Mutating a minibinder against a DUF1801 domain-containing protein

The target was a DUF1801 domain-containing protein from Desulfotomaculum sp.

Target sequence: MYTKLIIDTLETLNTFDQIVVQIDQISSELRGRYMIFKARVLLLDGTNLRIYRAWKDGLEVVYNYYWLDQNNQLIIGWDNSHEVKGISTSPHHKHMGKQNIRVASDEITLANILNVIRDKILKS

Starting minibinder sequence: MSDFEKIKKIVPKYFPGDDELSKYIEKFEKKTNDGDLREKLYPLLERIAKKFGKNKSKRSKRLFKQFIKAILLIAELIVKENKKKKK

The two are predicted to dock like this:
Amino acid sequence: MYTKLIIDTLETLNTFDQIVVQIDQISSELRGRYMIFKARVLLLDGTNLRIYRAWKDGLEVVYNYYWLDQNNQLIIGWDNSHEVKGISTSPHHKHMGKQNIRVASDEITLANILNVIRDKILKS
Amino acid sequence: MSDFEKIKKIVPKYFPGDDELSKYIEKFEKKTNDGDLREKLYPLLERIAKKFGKNKSKRSKRLFKQFIKAILLIAELIVKENKKKKK
């Protein structure tokens, strides 16, 4: 069952507790062979991370990790839900800034993404 | 001592007299009266409690409560999922 996959998500957030202030808006849904997990993570600098993960048969098929500022405007969004023409890592890509510019992304795990966020928060 | 009994002792040990945490643990027990479900979730709860129990700051206590809330929601989803399989 998908219990282990959700536990892995929570354990990953636990390893980044240095920057995590609050985890809320937690939901999960089982749709046939798909398992969906969502959460919102409030971060040390007042920004937040919206998490969406979906698994089919134990394999992650979709992720959306959207890092938002204090006004809920996009800082960086990591996404694999759509093919993006001209990007070498497609369907993996990230959205940069308010203009939603799509670029290549090698950060494809929650741990990678949290490393990026942590580094940026701690530099401030 | 069972893993369940260990968990019941961890919260009072690290957060004595915390009525809110005690209330969440009580809800966890009520929702996980299925022994198999308790065994699946206890290793995670134990690791989280040990990590946050050494740091008694308000932030550490809040994070521990948030993780317990997340675990309770997972327990509800598992119970709901098991009922669907029986139908």
């Amino acid at each position: 069952m998908y219990t282990k996959l959700i536990i892995d998500t929570l354990e990953t957030l636990n390893t980044f507790d240095q920057i995590v202030v609050q985890i809320d808006q937690i939901s999960s849904e089982l749709r046939g062979r798909y398992m969906i997990f969502k959460a919102r993570v409030l971060l040390l600098d007042g920004t937040n991370l919206r998490i969406y993960r979906a698994w089919k048969d134990g394999l992650e098929v979709v992720y959306n990790y959207y890092w938002l500022d204090q006004n809920n405007q996009l800082i960086i969004g990591w996404d694999n839900s759509h093919e993006v023409k001209g990007i070498s890592t497609s369907p993996h890509h990230k959205h940069m800034g308010k203009q939603n510019i799509r670029v290549a992304s090698d950060e494809i795990t929650l741990a990678n993404i949290l490393n990026v966020i942590r580094d940026k928060i701690l530099k401030s | 001592m069972s893993d369940f009994e260990k968990i019941k002792k961890i919260v009072p040990k690290y957060f004595p007299g915390d009525d809110e945490l005690s209330k969440y643990i009580e809800k966890f027990e009520k929702k996980t009266n299925d022994g198999d479900l308790r065994e699946k979730l206890y290793p995670l709860l134990e690791r989280i409690a040990k990590k946050f129990g050494k740091n008694k700051s308000k932030r550490s206590k809040r994070l521990f409560k948030q993780f317990i809330k997340a675990i309770l929601l997972i327990a509800e989803l598992i119970v709901k999922e098991n009922k669907k399989k029986k139908k």

All the structures and binding effects described here were computed, and none was measured.

Round 1. We began with L44M, R47K and L73F in the binder, and predicted affinity for the target decreased. In the parent, L44 lay against target I7 and E11, R47 formed a salt bridge with that glutamate, and L73 rested on target I26. The variant could not be placed on the target with confidence, and no single mutation could be blamed. The starting design remained the parent.

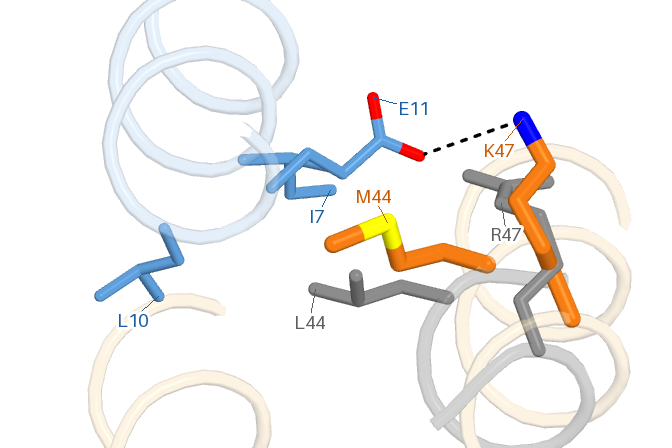
L44M and R47K near target I7, L10 and E11, with old side chains in gray, new ones in orange and target residues in blue. In every panel, a dashed line is a polar contact in that particular model; the text goes by what most predictions agree on, which may be fewer bonds.

Round 2. Next came L44F, in the binder's third helix, and the computed verdict was stabilizing for binding. Phenylalanine kept the leucine's contacts with target I7 and E11 and also reached target L10, while binder A70 picked up target I26. The larger ring probably covered more of the nonpolar face of the target helix. This variant became the parent.

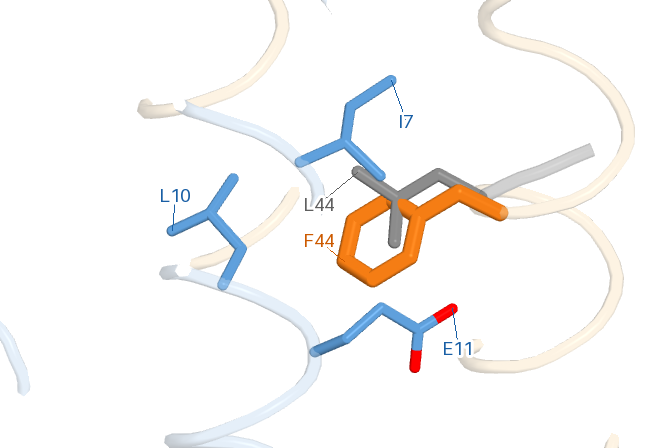
L44F beside target I7, L10 and E11.

Round 3. So here was the deal with A70M, I78V and E81L, all in the fourth helix: the variant was predicted to bind about as well as the parent. M70 added target I23 and F37 to the alanine's contacts, and L81 added target L30, but V78 only grazed target T3, where isoleucine had packed. Binder F44 and F67 also lost target I7 and L10, respectively. Gains and losses may have cancelled, and the parent stayed.

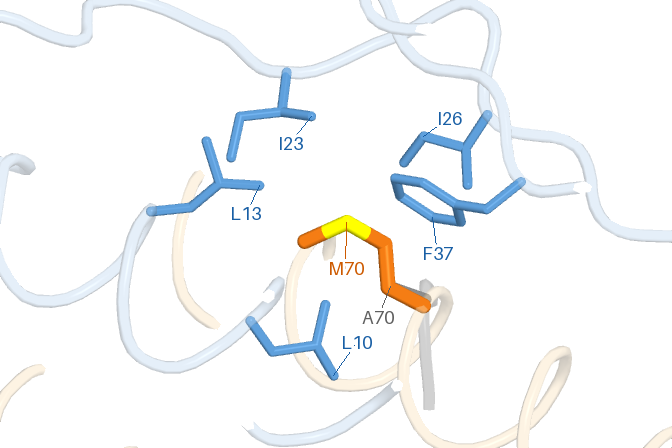
A70M among target L10, L13, I23, I26 and F37.

Round 4. With F52D, in the third helix, the binder's modelled grip on the target loosened. Phenylalanine had lightly brushed target N14 and D17. Aspartate put a negative charge close to that same D17, and binder K51 lost a hydrogen bond to target N14. Both the repulsion and the missing bond could have contributed, and the mutation was dropped.

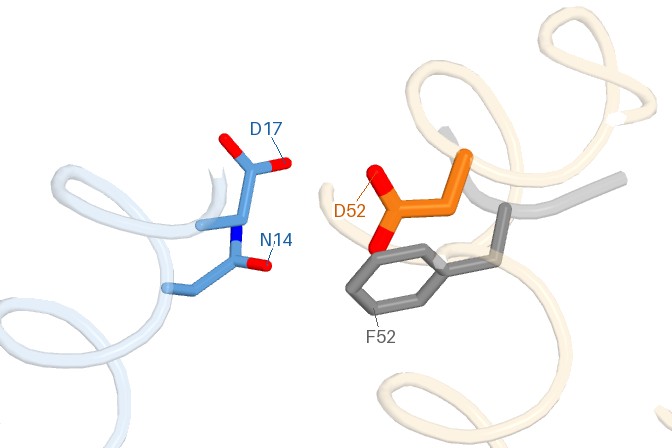
F52D next to target N14 and D17.

Round 5. Variant L63F behaved in the prediction as a severely compromised binder. The leucine, on the fourth helix, had made only glancing contact with target D17, V20, V21 and Q22, yet with phenylalanine no reliable complex emerged. Perhaps there was too little room for a rigid ring. We kept the leucine.

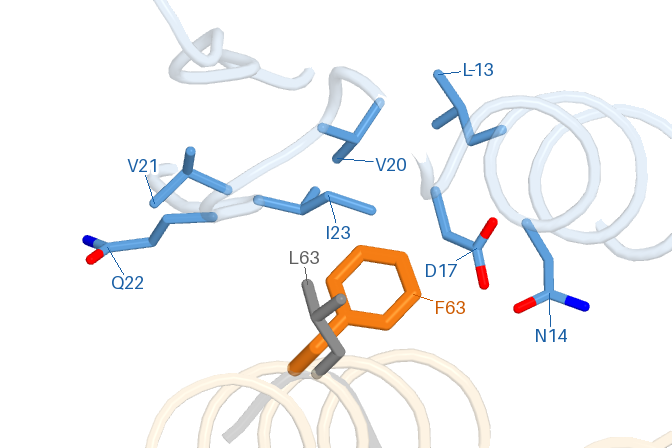
L63F with target D17, V20, V21, Q22 and their neighbors.

Round 6. Our model suggested that F44Q greatly hindered recognition of the target. The ring had covered target I7, L10 and E11, and the glutamine variant found no dependable binding position. A polar amide was presumably a poor partner for isoleucine and leucine, which fitted the earlier gain from a larger hydrophobic side chain here. F44 stayed.

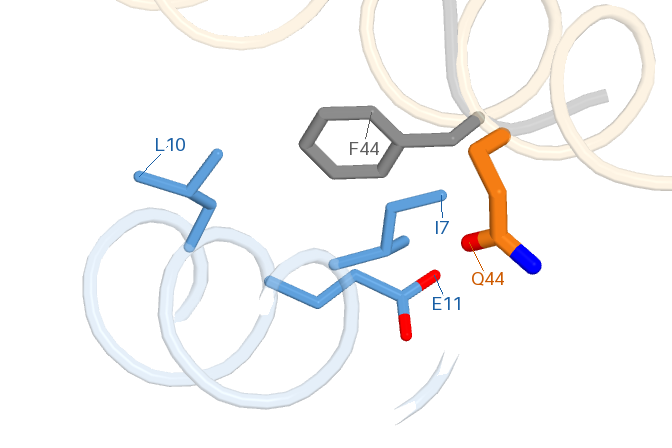
F44Q facing target I7, L10 and E11.

Round 7. The Q66N variant's predicted affinity for the target increased. On the fourth helix, glutamine had packed against target Q22 and I23 and hydrogen-bonded to the I23 backbone. Asparagine, one carbon shorter, kept both interactions with I23, while binder R62 took over the packing on target Q22. The shorter amide may have made the same bond with less flexibility to give up. Q66N was carried forward.

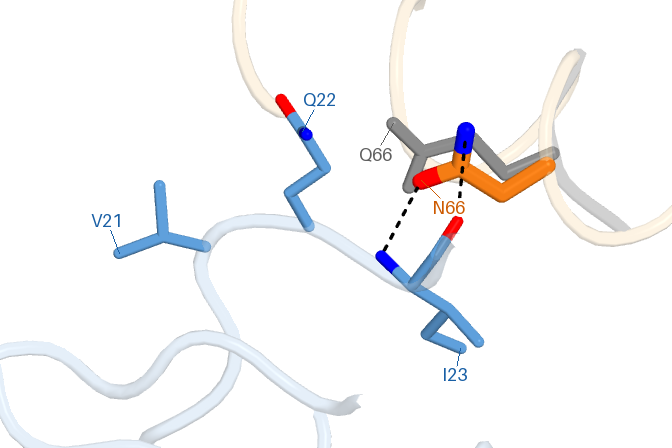
Q66N alongside target V21, Q22 and I23.

Round 8. For R47A, L63R and I74V together, the computed verdict was strongly destabilizing for binding. The mutations removed the arginine that paired with target E11, put a long charged side chain where leucine had skimmed target V20 and V21, and shortened the residue lying on target T3 and I6. Any of these might have mattered, but the model gave no trustworthy complex to inspect. None was kept.

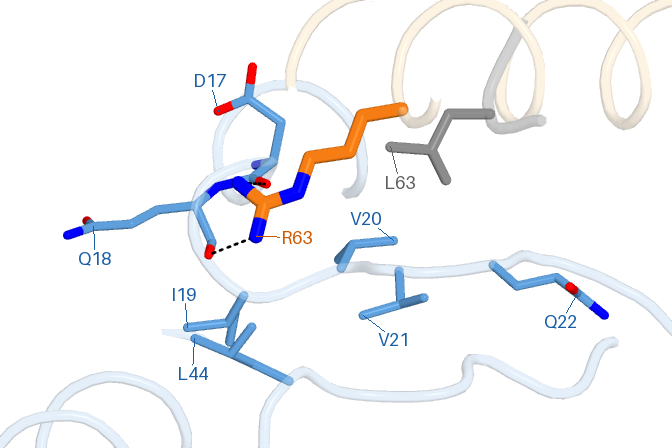
L63R near the target stretch from D17 to Q22.

Round 9. With R62F, the deal was that the variant was expected to bind much worse. The arginine, on the fourth helix, had hydrogen-bonded to the backbone of target V21 and leaned on target Q22. Phenylalanine still touched that glutamine, and binder N66 now did too, but the ring had no donor to offer the backbone. Packing apparently could not replace that bond, so R62 remained.

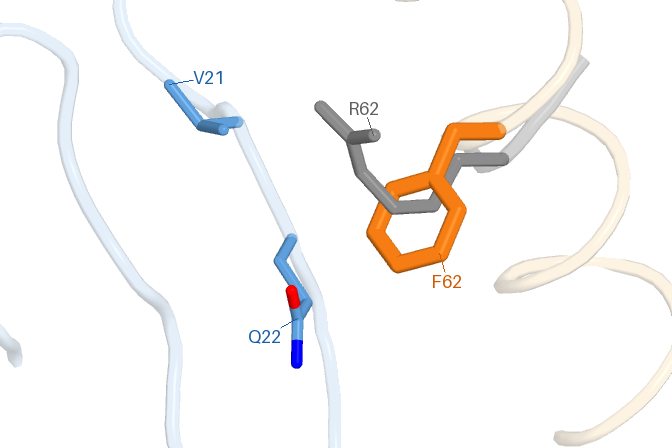
R62F beside target V21 and Q22.

Round 10. Under L37I, the modelled grip neither tightened nor loosened. This third-helix leucine had only just reached target T3, and isoleucine made no consistent contact, although binder L63 settled onto target V20. A conservative swap at the fringe of the interface seemed to matter little. The parent was unchanged.

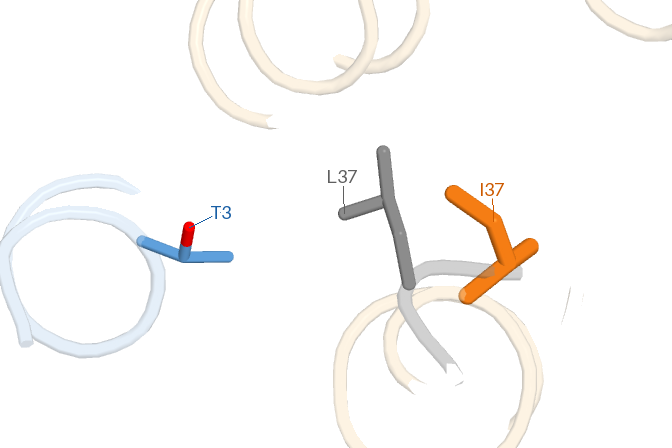
L37I near target T3.

Round 11. Variant R59F behaved, by prediction, as a much weaker binder. From the fourth helix, arginine had made hydrogen bonds to the backbone of target D17, Q18 and V20. Phenylalanine exchanged all that for packing on target V21. Backbone carbonyls at the end of a helix often need donors, which arginine supplies well, and their loss probably explained the drop. We kept R59.

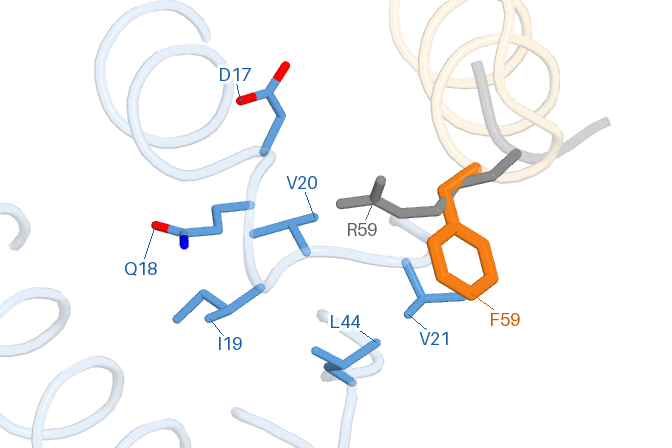
R59F by target D17, Q18, I19, V20 and V21.

Round 12. Our model suggested that F44M, K51Y and I74V together badly impaired recognition of the target. In the parent, K51 had hydrogen-bonded to the side chain and backbone of target N14 and formed a salt bridge with target D17. The variant gave up that charge, the ring over target I7 and L10, and some bulk against target T3 and I6. Its placement was too uncertain to say which mattered most, and it was set aside.

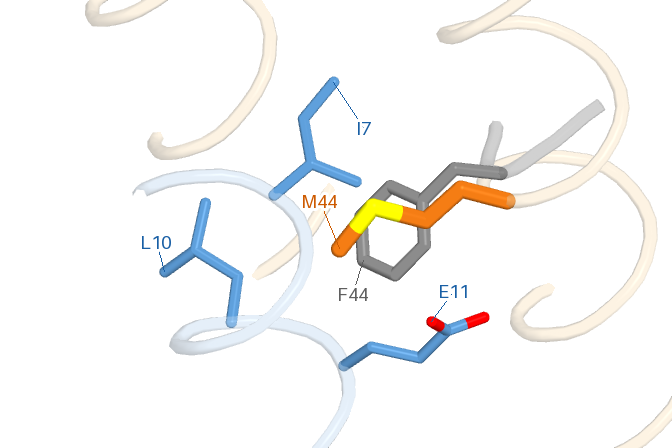
F44M opposite target I7, L10 and E11.

Round 13. With A70Y, predicted affinity fell sharply. Tyrosine kept the alanine's contacts with target L10 and I26 and added target F37, while binder I71 gained target L10. Those contacts did not explain the loss. Methionine had been tolerated here alongside other mutations, so the difficulty may have been fitting a broad, stiff ring. A70 stayed.

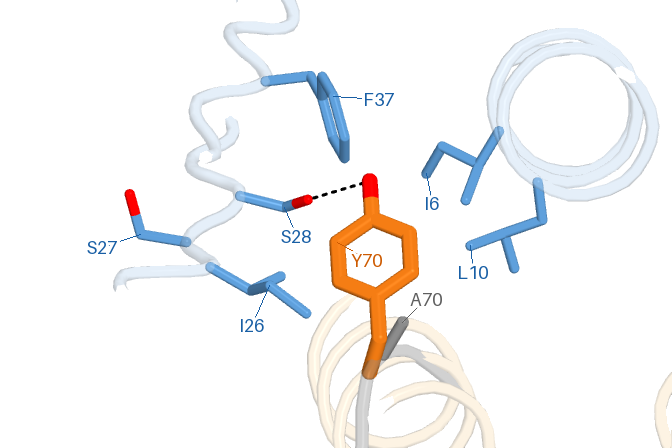
A70Y among target I6, L10, I26, S28 and F37.

Round 14. For L73T, the computed verdict was neutral for binding. Leucine had reached from the fourth helix to target I26, whereas the smaller, more polar threonine lay against target S27. One contact seemed to serve about as well as the other, and the parent kept its leucine.

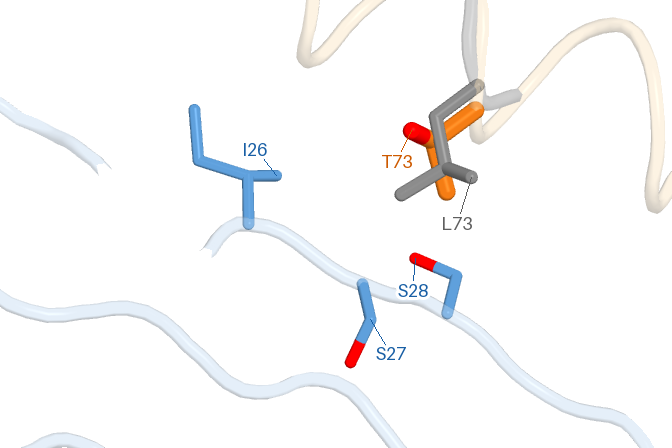
L73T beside target I26, S27 and S28.

Round 15. Here was the deal with F52A: it was predicted to bind worse. Phenylalanine had packed on target D17, and alanine made no lasting contact. Binder L63 gained target V20, but binder K51 lost a hydrogen bond to target N14, just as with F52D. Since this happened without any added charge, the ring itself probably mattered, perhaps by holding the lysine in place. F52 was retained.

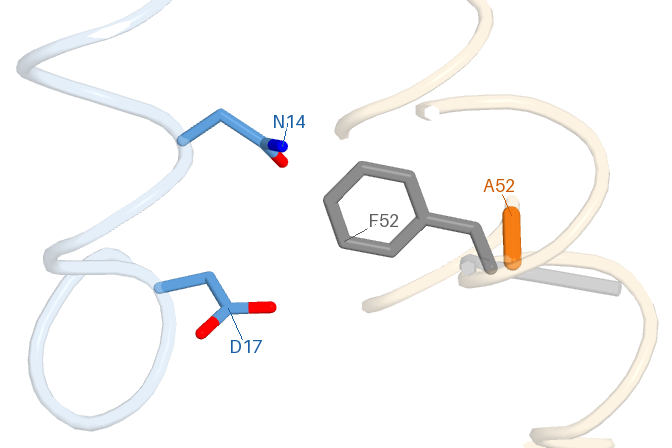
F52A near target N14 and D17.

Round 16. With K40Q, N55K and E81M, the modelled grip tightened. Q40 packed on target T3, which lysine had hardly reached. K55 brought a positive charge just within reach of target D17, where asparagine had made no regular contact. M81 lay against target Y2 and L30, where glutamate had merely grazed the tyrosine. Each change was chemically plausible, but the credit could not be divided. All three entered the parent.

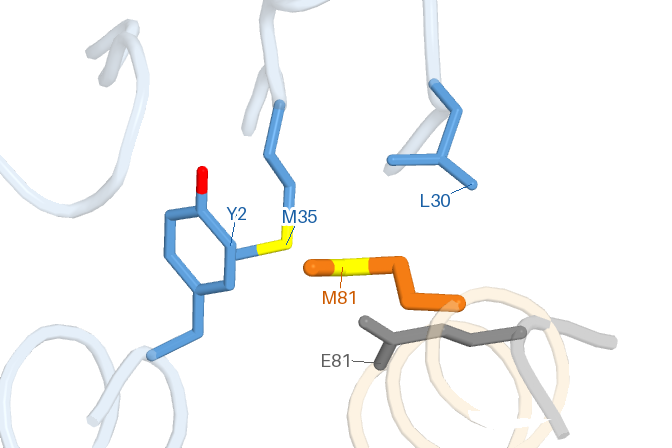
E81M with target Y2, L30 and M35.

Round 17. Variant A70N behaved in the model as a binder equivalent to the parent. Asparagine kept target I26, gave up target L10 and hydrogen-bonded to the backbone of target I23. Among other shifts, binder R62 lost its bond to the target V21 backbone and its packing on target Q22. The new bond may simply have offset those losses, and alanine stayed.

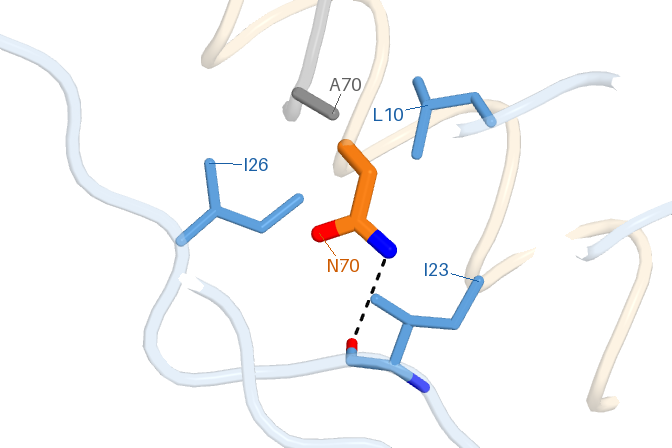
A70N near target L10, I23 and I26.

Round 18. Our model suggested that I74Y enhanced recognition of the target. Isoleucine had packed only on target I6. Tyrosine spread across target Y2, T3, I6 and M35 and hydrogen-bonded to both the backbone and the side chain of T3, though binder M81 lost target Y2. A ring with a hydroxyl seemed well suited to this largely nonpolar patch with its polar threonine. The variant became the parent.

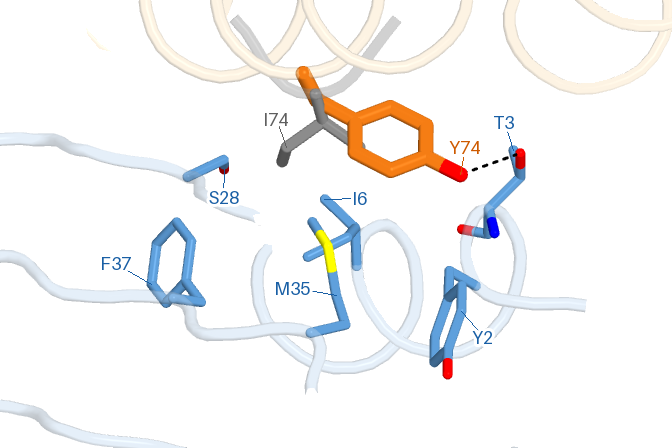
I74Y among target Y2, T3, I6 and M35.

Round 19. With L41F, in the third helix, predicted affinity was maintained. Phenylalanine kept the leucine's contact with target I7 and added target T3, and binder I48 gained target N14. The extra contacts brought no clear benefit, for reasons they did not reveal, and the mutation was not adopted.

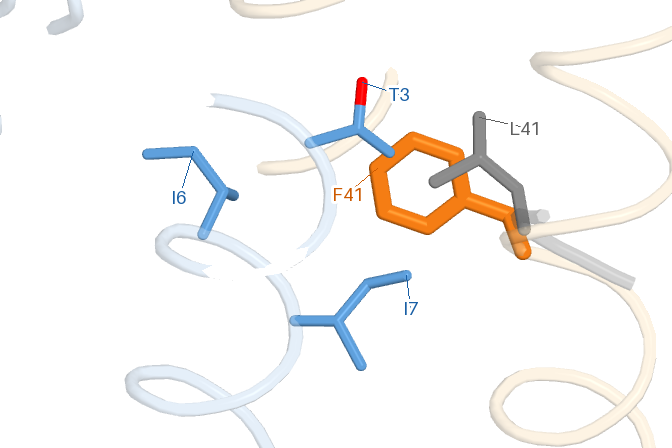
L41F beside target T3, I6 and I7.

The best design overall was the one from round 18, carrying K40Q, L44F, N55K, Q66N, I74Y and E81M. It was predicted to bind far better than the starting design, with a confidently modelled interface.

Final minibinder sequence: MSDFEKIKKIVPKYFPGDDELSKYIEKFEKKTNDGDLREQLYPFLERIAKKFGKKKSKRSKRLFKNFIKAILLYAELIVKMNKKKKK

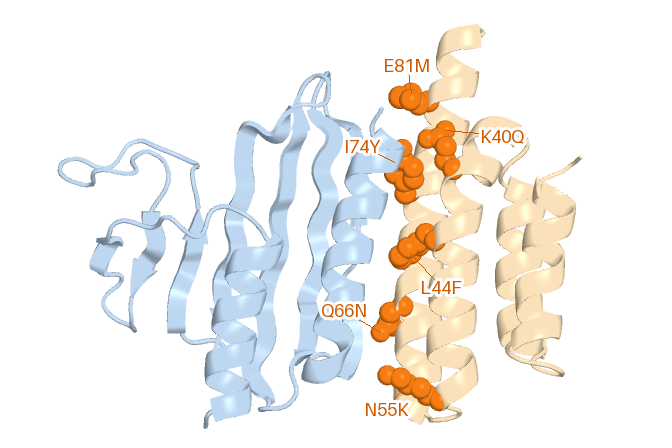
The whole final complex, with the target in pale blue, the binder in pale orange and side chains that differ from the start as orange spheres.

So what did this target want? The predictions favored hydrophobic cover from the binder's third and fourth helices: phenylalanine at 44 over target I7 and L10, and tyrosine at 74, packing on target Y2, I6 and M35 while bonding to T3. Binder F67, on target L10, L13, N14 and I23, and binder L77, on target S28, E29, L30 and M35, extended that surface, though neither was varied.

Alongside it, the predictions favored hydrogen-bond donors facing the target's backbone: arginines at binder positions 59 and 62, and asparagine at 66. Phenylalanine was preferred at 52, beside K51. In the final model, binder R47 paired with target E11, and binder K51 and K55 with target D17, although none of these charges was tested alone.

The predictions argued against glutamine at binder position 44, aspartate or alanine at 52, phenylalanine at 59, 62 or 63, and tyrosine at 70, while the single swaps at 37, 41 and 73 made little difference. Aromatic rings were favored where they extended existing hydrophobic packing at 44 and 74, and disfavored where they displaced a hydrogen bond to the target's backbone.